Interviewer: The target is the global nitrogen regulator from Bacteroidota: MIQPIHKLFSQLEPALLSQIEKQGTIKEIPAGEILMRTGQYVKSTMLVLEGMVKIFRENEEGDEFLMYYLQPGEACAISLVCASKMEASKVMAKTMEPTTVLMIPIQLMDEWMAKYKSWYYFVLETYRNRFEELLELIDNIAFRNMDERLLFYLQRHAQVNQTSTIQLSHQQIADELNSSREVISRLLKKLEQRKIVALHRNFIELKQISAEK

The starting design is a 64-residue minibinder: GIEYYMQRLERLLKRSGLFSQEDIDYMQTSGREYDEKLRQEGISELHRFYLLLMYLKELVYELS

In silico complex, binder last:
Amino acid sequence: MIQPIHKLFSQLEPALLSQIEKQGTIKEIPAGEILMRTGQYVKSTMLVLEGMVKIFRENEEGDEFLMYYLQPGEACAISLVCASKMEASKVMAKTMEPTTVLMIPIQLMDEWMAKYKSWYYFVLETYRNRFEELLELIDNIAFRNMDERLLFYLQRHAQVNQTSTIQLSHQQIADELNSSREVISRLLKKLEQRKIVALHRNFIELKQISAEK
Amino acid sequence: GIEYYMQRLERLLKRSGLFSQEDIDYMQTSGREYDEKLRQEGISELHRFYLLLMYLKELVYELS
Repeated sequence: MIQPIHKLFSQLEPALLSQIEKQGTIKEIPAGEILMRTGQYVKSTMLVLEGMVKIFRENEEGDEFLMYYLQPGEACAISLVCASKMEASKVMAKTMEPTTVLMIPIQLMDEWMAKYKSWYYFVLETYRNRFEELLELIDNIAFRNMDERLLFYLQRHAQVNQTSTIQLSHQQIADELNSSREVISRLLKKLEQRKIVALHRNFIELKQISAEK
Repeated sequence: GIEYYMQRLERLLKRSGLFSQEDIDYMQTSGREYDEKLRQEGISELHRFYLLLMYLKELVYELS
């Protein structure tokens, strides 16, 4: 099935859309198919028309580390870079569902970057979105790790002071854990919802998981 | 430019609490050396931005 290219890529100028229709090859790909392997020389850039592509890396043990997903209206940023640098891919690409892509010979990329202002901005925006995804990744990791560090900190504080009553402000805890007051407050609320702590006006009551109140 | 995004990343890394100042300094130094290598290879600033971003993302995974 072919999605209307002008609708998916409405930011591109009409002259460029015409070139995409003339120079591109549409391919329909089953779910689960590898489109790009680490070490592969890229010969075409891919625009996703329908479906979803997972971009990821593998470690030596075969664990997959998700980098991002490509959805309709998006281009594979690695194929854009590989065309400009003539370098093999450092990532894997796999279809997560039946996917339709438009393949464009990489030899056209330098010309389009110079000739079509809308292409230049499309590439720039593609790269900018990847940066914002990196920032979200860091926030995600910090949030997950911080809940474990917060609980451990509270438990140690209670043990050292021989009381389950933690008379520390959220800012004081944040300073100790190199975090922000807002993050700590949010995590403490989550711990309260799980009944691991009780939040009071001037103190925090730690409820031990395996112990009586 | 690239410096703007590097500064945003540095501020976030510091606020995350996941990385020591030594880790952050290492990422900054390694990133600038990588960008200079790409510049010497003739890679445009736009494409160097993406390559640098992916390089730094790998470092985040390795150091986190």

How does it sit on the target?

Designer: Its third helix supplies most of the interface. Binder L46, F49, Y50 and L53 lie against a largely hydrophobic helical surface that includes target Y127, F131 and L134, while binder K57 and Y61 reach the strand carrying target L66 and M67. The first helix and the following loop cover the target from F131 to N145. All structures and binding outcomes here are computed, not measured.

Interviewer: Does the L12A mutant gain or lose affinity relative to the start?

Designer: It gains predicted affinity and becomes the running best. In the first helix, leucine rests against target L135 and I138, which alanine only grazes. Binder R15 gains a salt bridge to target D139, though some contacts elsewhere go, including binder H47's hydrogen bond to target Y127. The smaller side chain may let the helix settle differently.

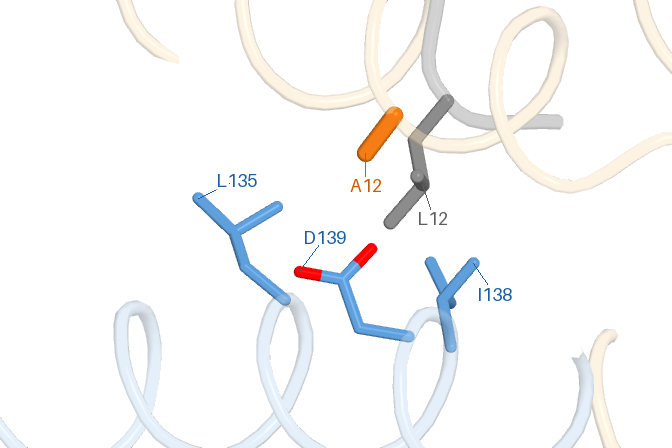
L12A is shown with the old side chain in gray, the new one in orange, and target L135, I138 and D139 in blue. Only one of the repeated predictions is pictured each time, with dashes for its possible hydrogen bonds; some don't hold up in repeat predictions, and the text doesn't count them.

Interviewer: If we swap in Y61K, does the binder hold on any differently?

Designer: Yes, it is predicted to lose hold. Near the end of the third helix, tyrosine touches target F65, M67 and L137 and hydrogen-bonds to the L66 backbone. Lysine keeps F65 and L137 but gives up the rest, suggesting that the ring and its hydroxyl suit this strand better than a flexible chain.

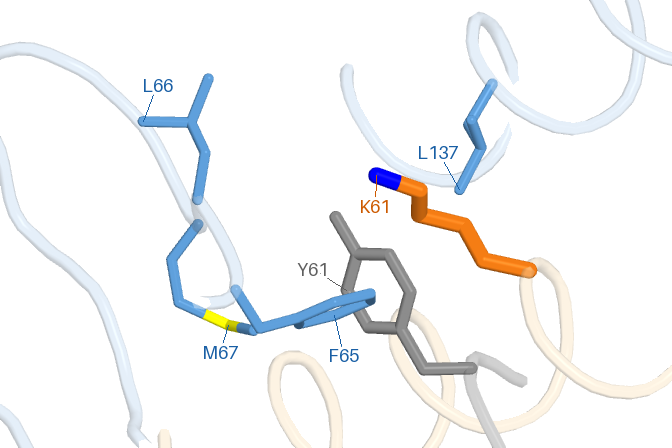
Y61K is shown beside target F65, L66, M67 and L137.

Interviewer: Say what T29S does to the interaction.

Designer: Nothing notable; the modelled interaction holds. This second-helix position makes no lasting contact with the target as either residue. Binder I43 picks up target K85 without evident benefit, and the running best keeps threonine.

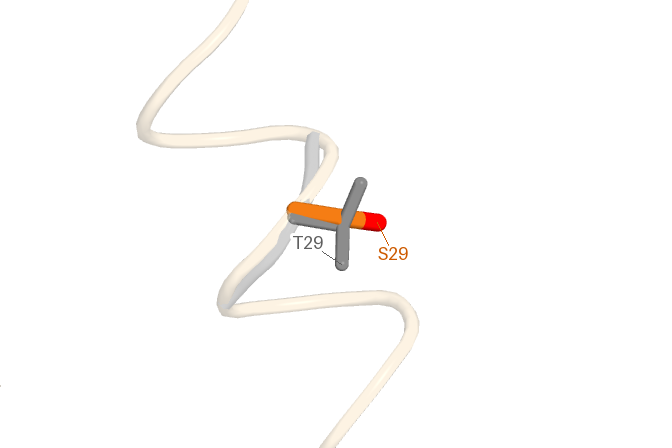
T29S is shown with no target residue close enough to draw.

Interviewer: If F49V were made, would binding suffer?

Designer: Yes, predicted binding would suffer. From the third helix, phenylalanine meets the rings of target Y127 and F131. Valine has no stable contact, probably because it is too short, and the return of binder H47's hydrogen bond to target Y127 doesn't compensate.

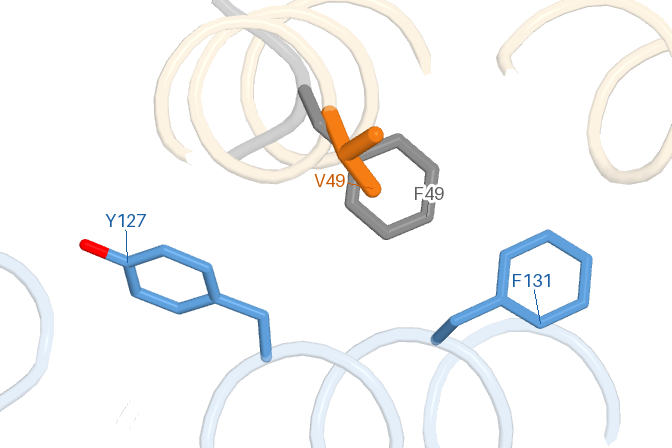
F49V is shown beside target Y127 and F131.

Interviewer: How's binding affected by K57M?

Designer: Negatively, in the prediction. This third-helix lysine lays its chain along target M67, L134 and L137 and hydrogen-bonds to the M67 backbone. Methionine retains only L134. Its side chain cannot donate that bond, which may account for part of the loss.

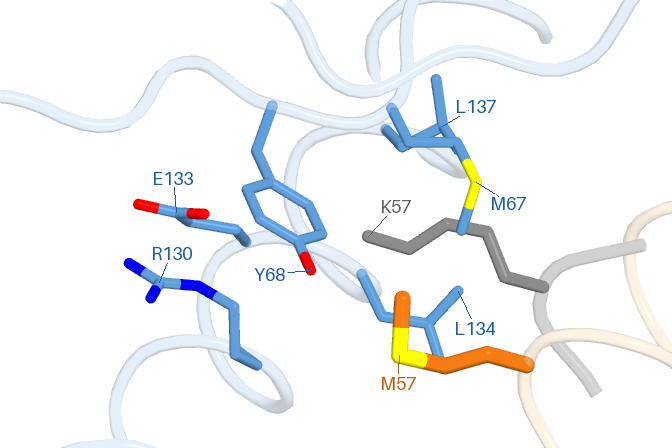
K57M is shown with target residues including M67, L134 and L137.

Interviewer: Would L18D make the binder better?

Designer: Probably not; the prediction looks worse. In the loop after the first helix, leucine covers target I141 and A142. Aspartate keeps I141 and hydrogen-bonds to target N145, but leaves A142. Placing a charge beside that nonpolar patch likely costs more than the bond returns.

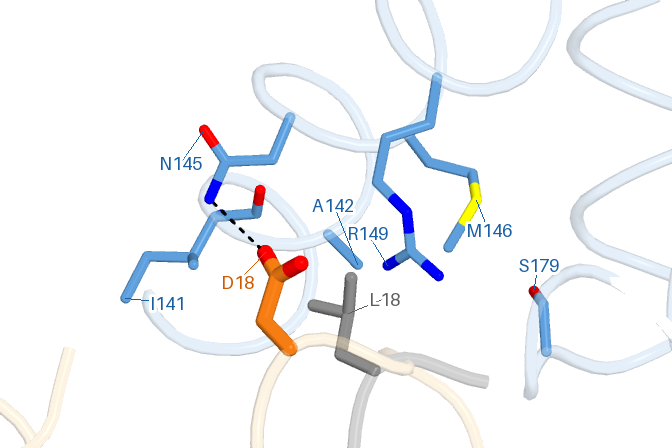
L18D is shown with target residues including I141, A142 and N145.

Interviewer: Does the L9F mutant gain or lose affinity against the running best?

Designer: It gains computed affinity, so the swap joins L12A in the running best. Leucine at this first-helix position touches target L134, while phenylalanine reaches both L134 and I138. The ring plausibly fills the hydrophobic space more completely. Binder M54 also picks up target M67.

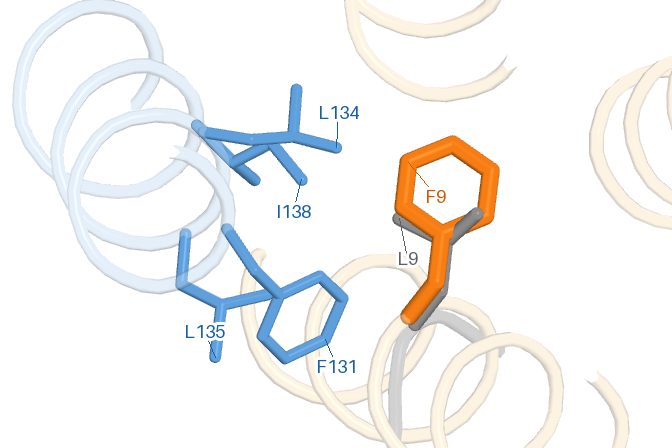
L9F is shown beside target F131, L134, L135 and I138.

Interviewer: With F9 in place, does swapping in K57M change the binder's hold?

Designer: Yes, it again loses hold in the model. Methionine now touches target M67 as well as L134, but still lacks the backbone hydrogen bond and the L137 contact. Binder Y61 also loses its bond to target L66. Nonpolar contact alone seems a poor substitute for lysine.

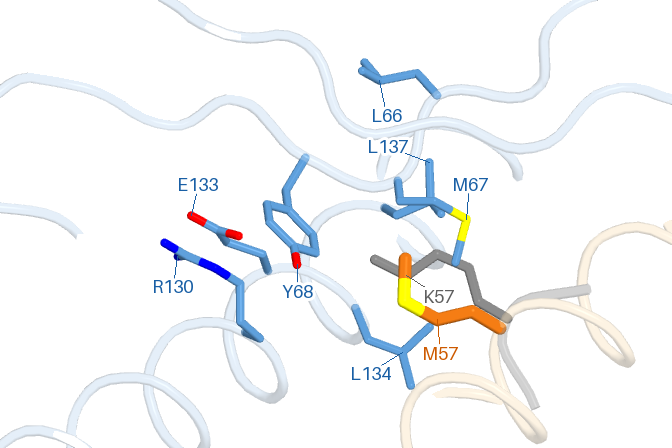
K57M is shown with target residues including L66, M67, L134 and L137.

Interviewer: Say what K57V does to the interaction.

Designer: It loosens the predicted interaction. Valine also meets target M67 and L134 without reaching L137 or bonding to the backbone. A long and a short hydrophobic replacement share these losses, which suggests that lysine's reach and amino group matter.

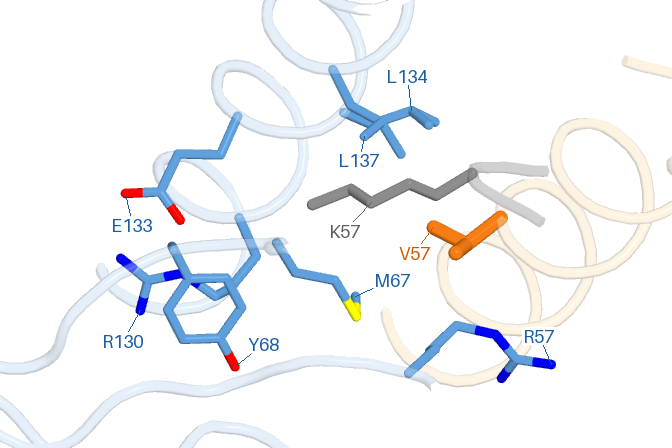
K57V is shown with target residues including M67, L134 and L137.

Interviewer: If F9W were made, would binding suffer?

Designer: Yes, predicted binding would suffer badly. Tryptophan touches target L134 and I138 just as phenylalanine does, but binder L13 loses target I138, and binder S64 loses target I141. The double ring may be too bulky for its neighbours to seat properly, though the contacts hardly explain so large a drop.

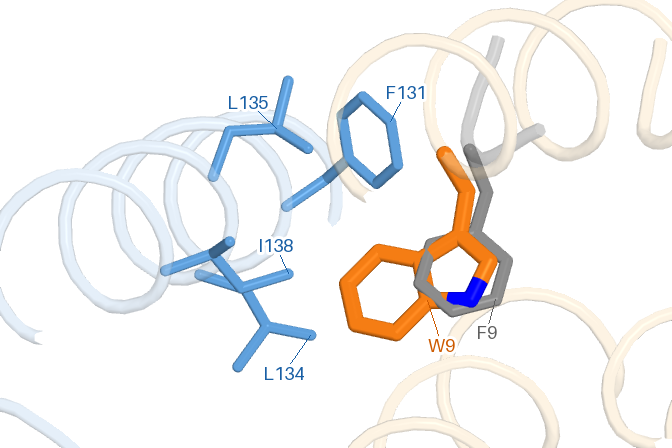
F9W is shown beside target F131, L134, L135 and I138.

Interviewer: How's binding affected by F49Y?

Designer: Very negatively, as modelled. In the running best, phenylalanine touches target Y127, and tyrosine keeps that and adds F131, so the contacts don't explain the result. One possibility is that the hydroxyl is buried without a hydrogen-bonding partner.

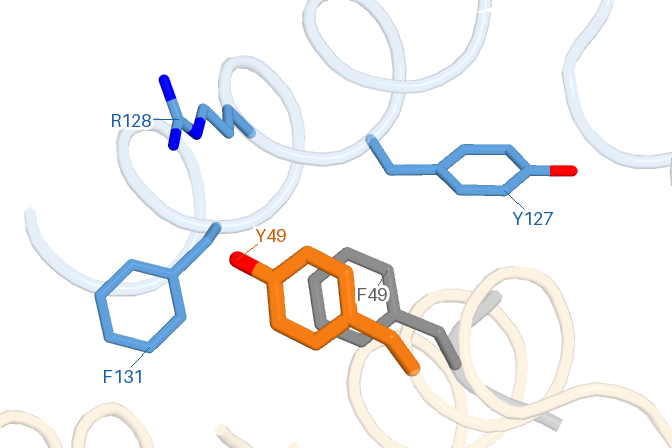
F49Y is shown beside target Y127, R128 and F131.

Interviewer: Would L56E make the binder better?

Designer: Probably not; predicted binding looks unchanged. This third-helix leucine touches target L134, whereas glutamate has no persistent contact. Binder F49 gains target F131, so the loss may be either minor or offset. The running best keeps leucine.

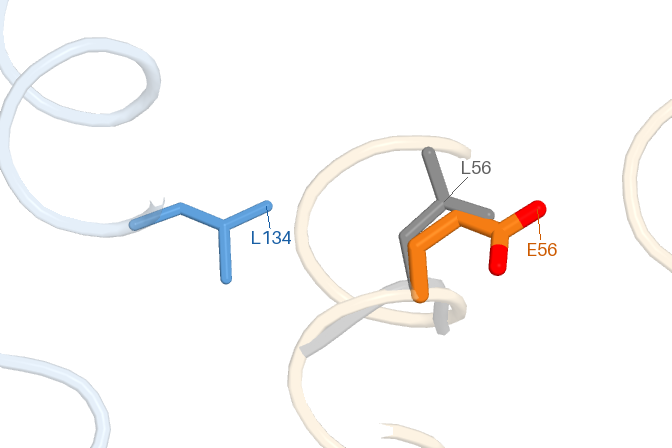
L56E is shown beside target L134.

Interviewer: Does the H47D mutant gain or lose affinity?

Designer: Neither, by prediction. Early in the third helix, histidine lies against target V81 and E87. Aspartate keeps V81 and trades E87 for a hydrogen bond to target Y127. The exchange appears roughly even and isn't carried forward.

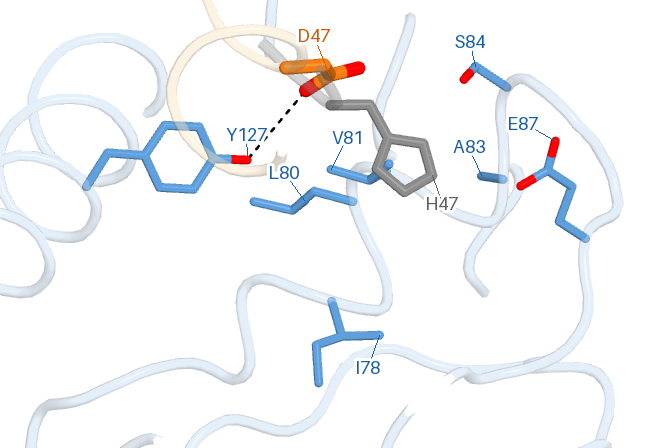
H47D is shown with target residues including V81, E87 and Y127.

Interviewer: If we swap in L53T, does the binder hold on any differently?

Designer: Yes, it is predicted to hold on far better, and this mutant becomes the running best. In the middle of the third helix, leucine contacts target R130 and F131. Threonine keeps both and adds L134, while binder F49 gains target L124 and F131. A smaller residue bringing wider contact suggests that leucine keeps the helices slightly apart. No hydrogen bond to the target appears for threonine, so shape is the likelier reason.

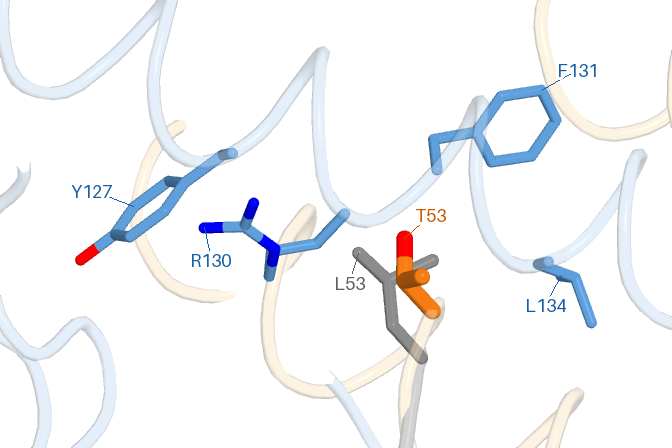
L53T is shown beside target Y127, R130, F131 and L134.

Interviewer: Say what E58N does to the interaction.

Designer: Nothing notable; the computed interaction holds. The third-helix glutamate forms a salt bridge with target R57, and asparagine hydrogen-bonds to the same arginine. A neutral polar partner seems sufficient, but the running best keeps glutamate.

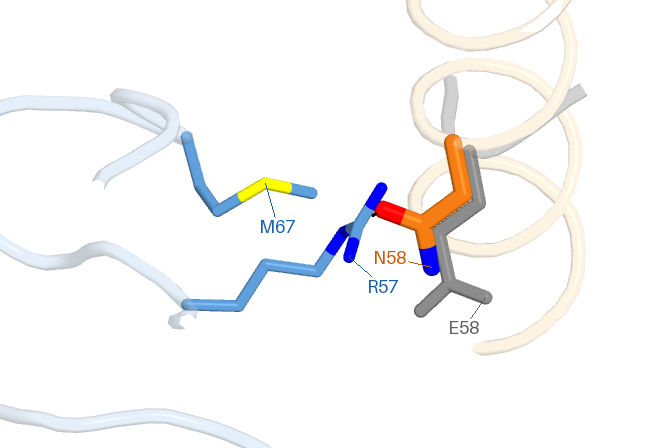
E58N is shown beside target R57 and M67.

Interviewer: Which design comes out best overall?

Designer: The one carrying L9F, L12A and L53T, predicted to bind far better than the start and with a confidently modelled interface: GIEYYMQRFERALKRSGLFSQEDIDYMQTSGREYDEKLRQEGISELHRFYLLTMYLKELVYELS

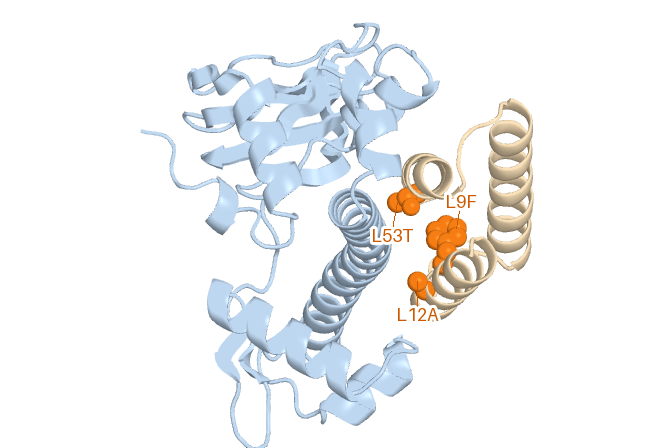
The whole final complex is shown with the target in pale blue, the binder in pale orange, and the side chains changed by L9F, L12A and L53T as orange spheres.

Interviewer: What does this target want from a binder?

Designer: The predictions favor a closely fitted hydrophobic face with hydrogen bonds to the neighbouring strand. Binder L46 and Y50 make broad contact around target Y127, though no swap tests them. Phenylalanine is preferred at binder positions 9 and 49, and leucine over aspartate at 18. Smaller residues do better at 12 and 53, with alanine and especially threonine beating leucine. Binder K57 and Y61 suit the strand, each combining packing with a bond to the target backbone.

The predictions argue most strongly against tryptophan at 9 and tyrosine at 49, and also against valine at 49, methionine or valine at 57, and lysine at 61. Binder positions 29, 47, 56 and 58 look more forgiving, although each is judged on a single swap.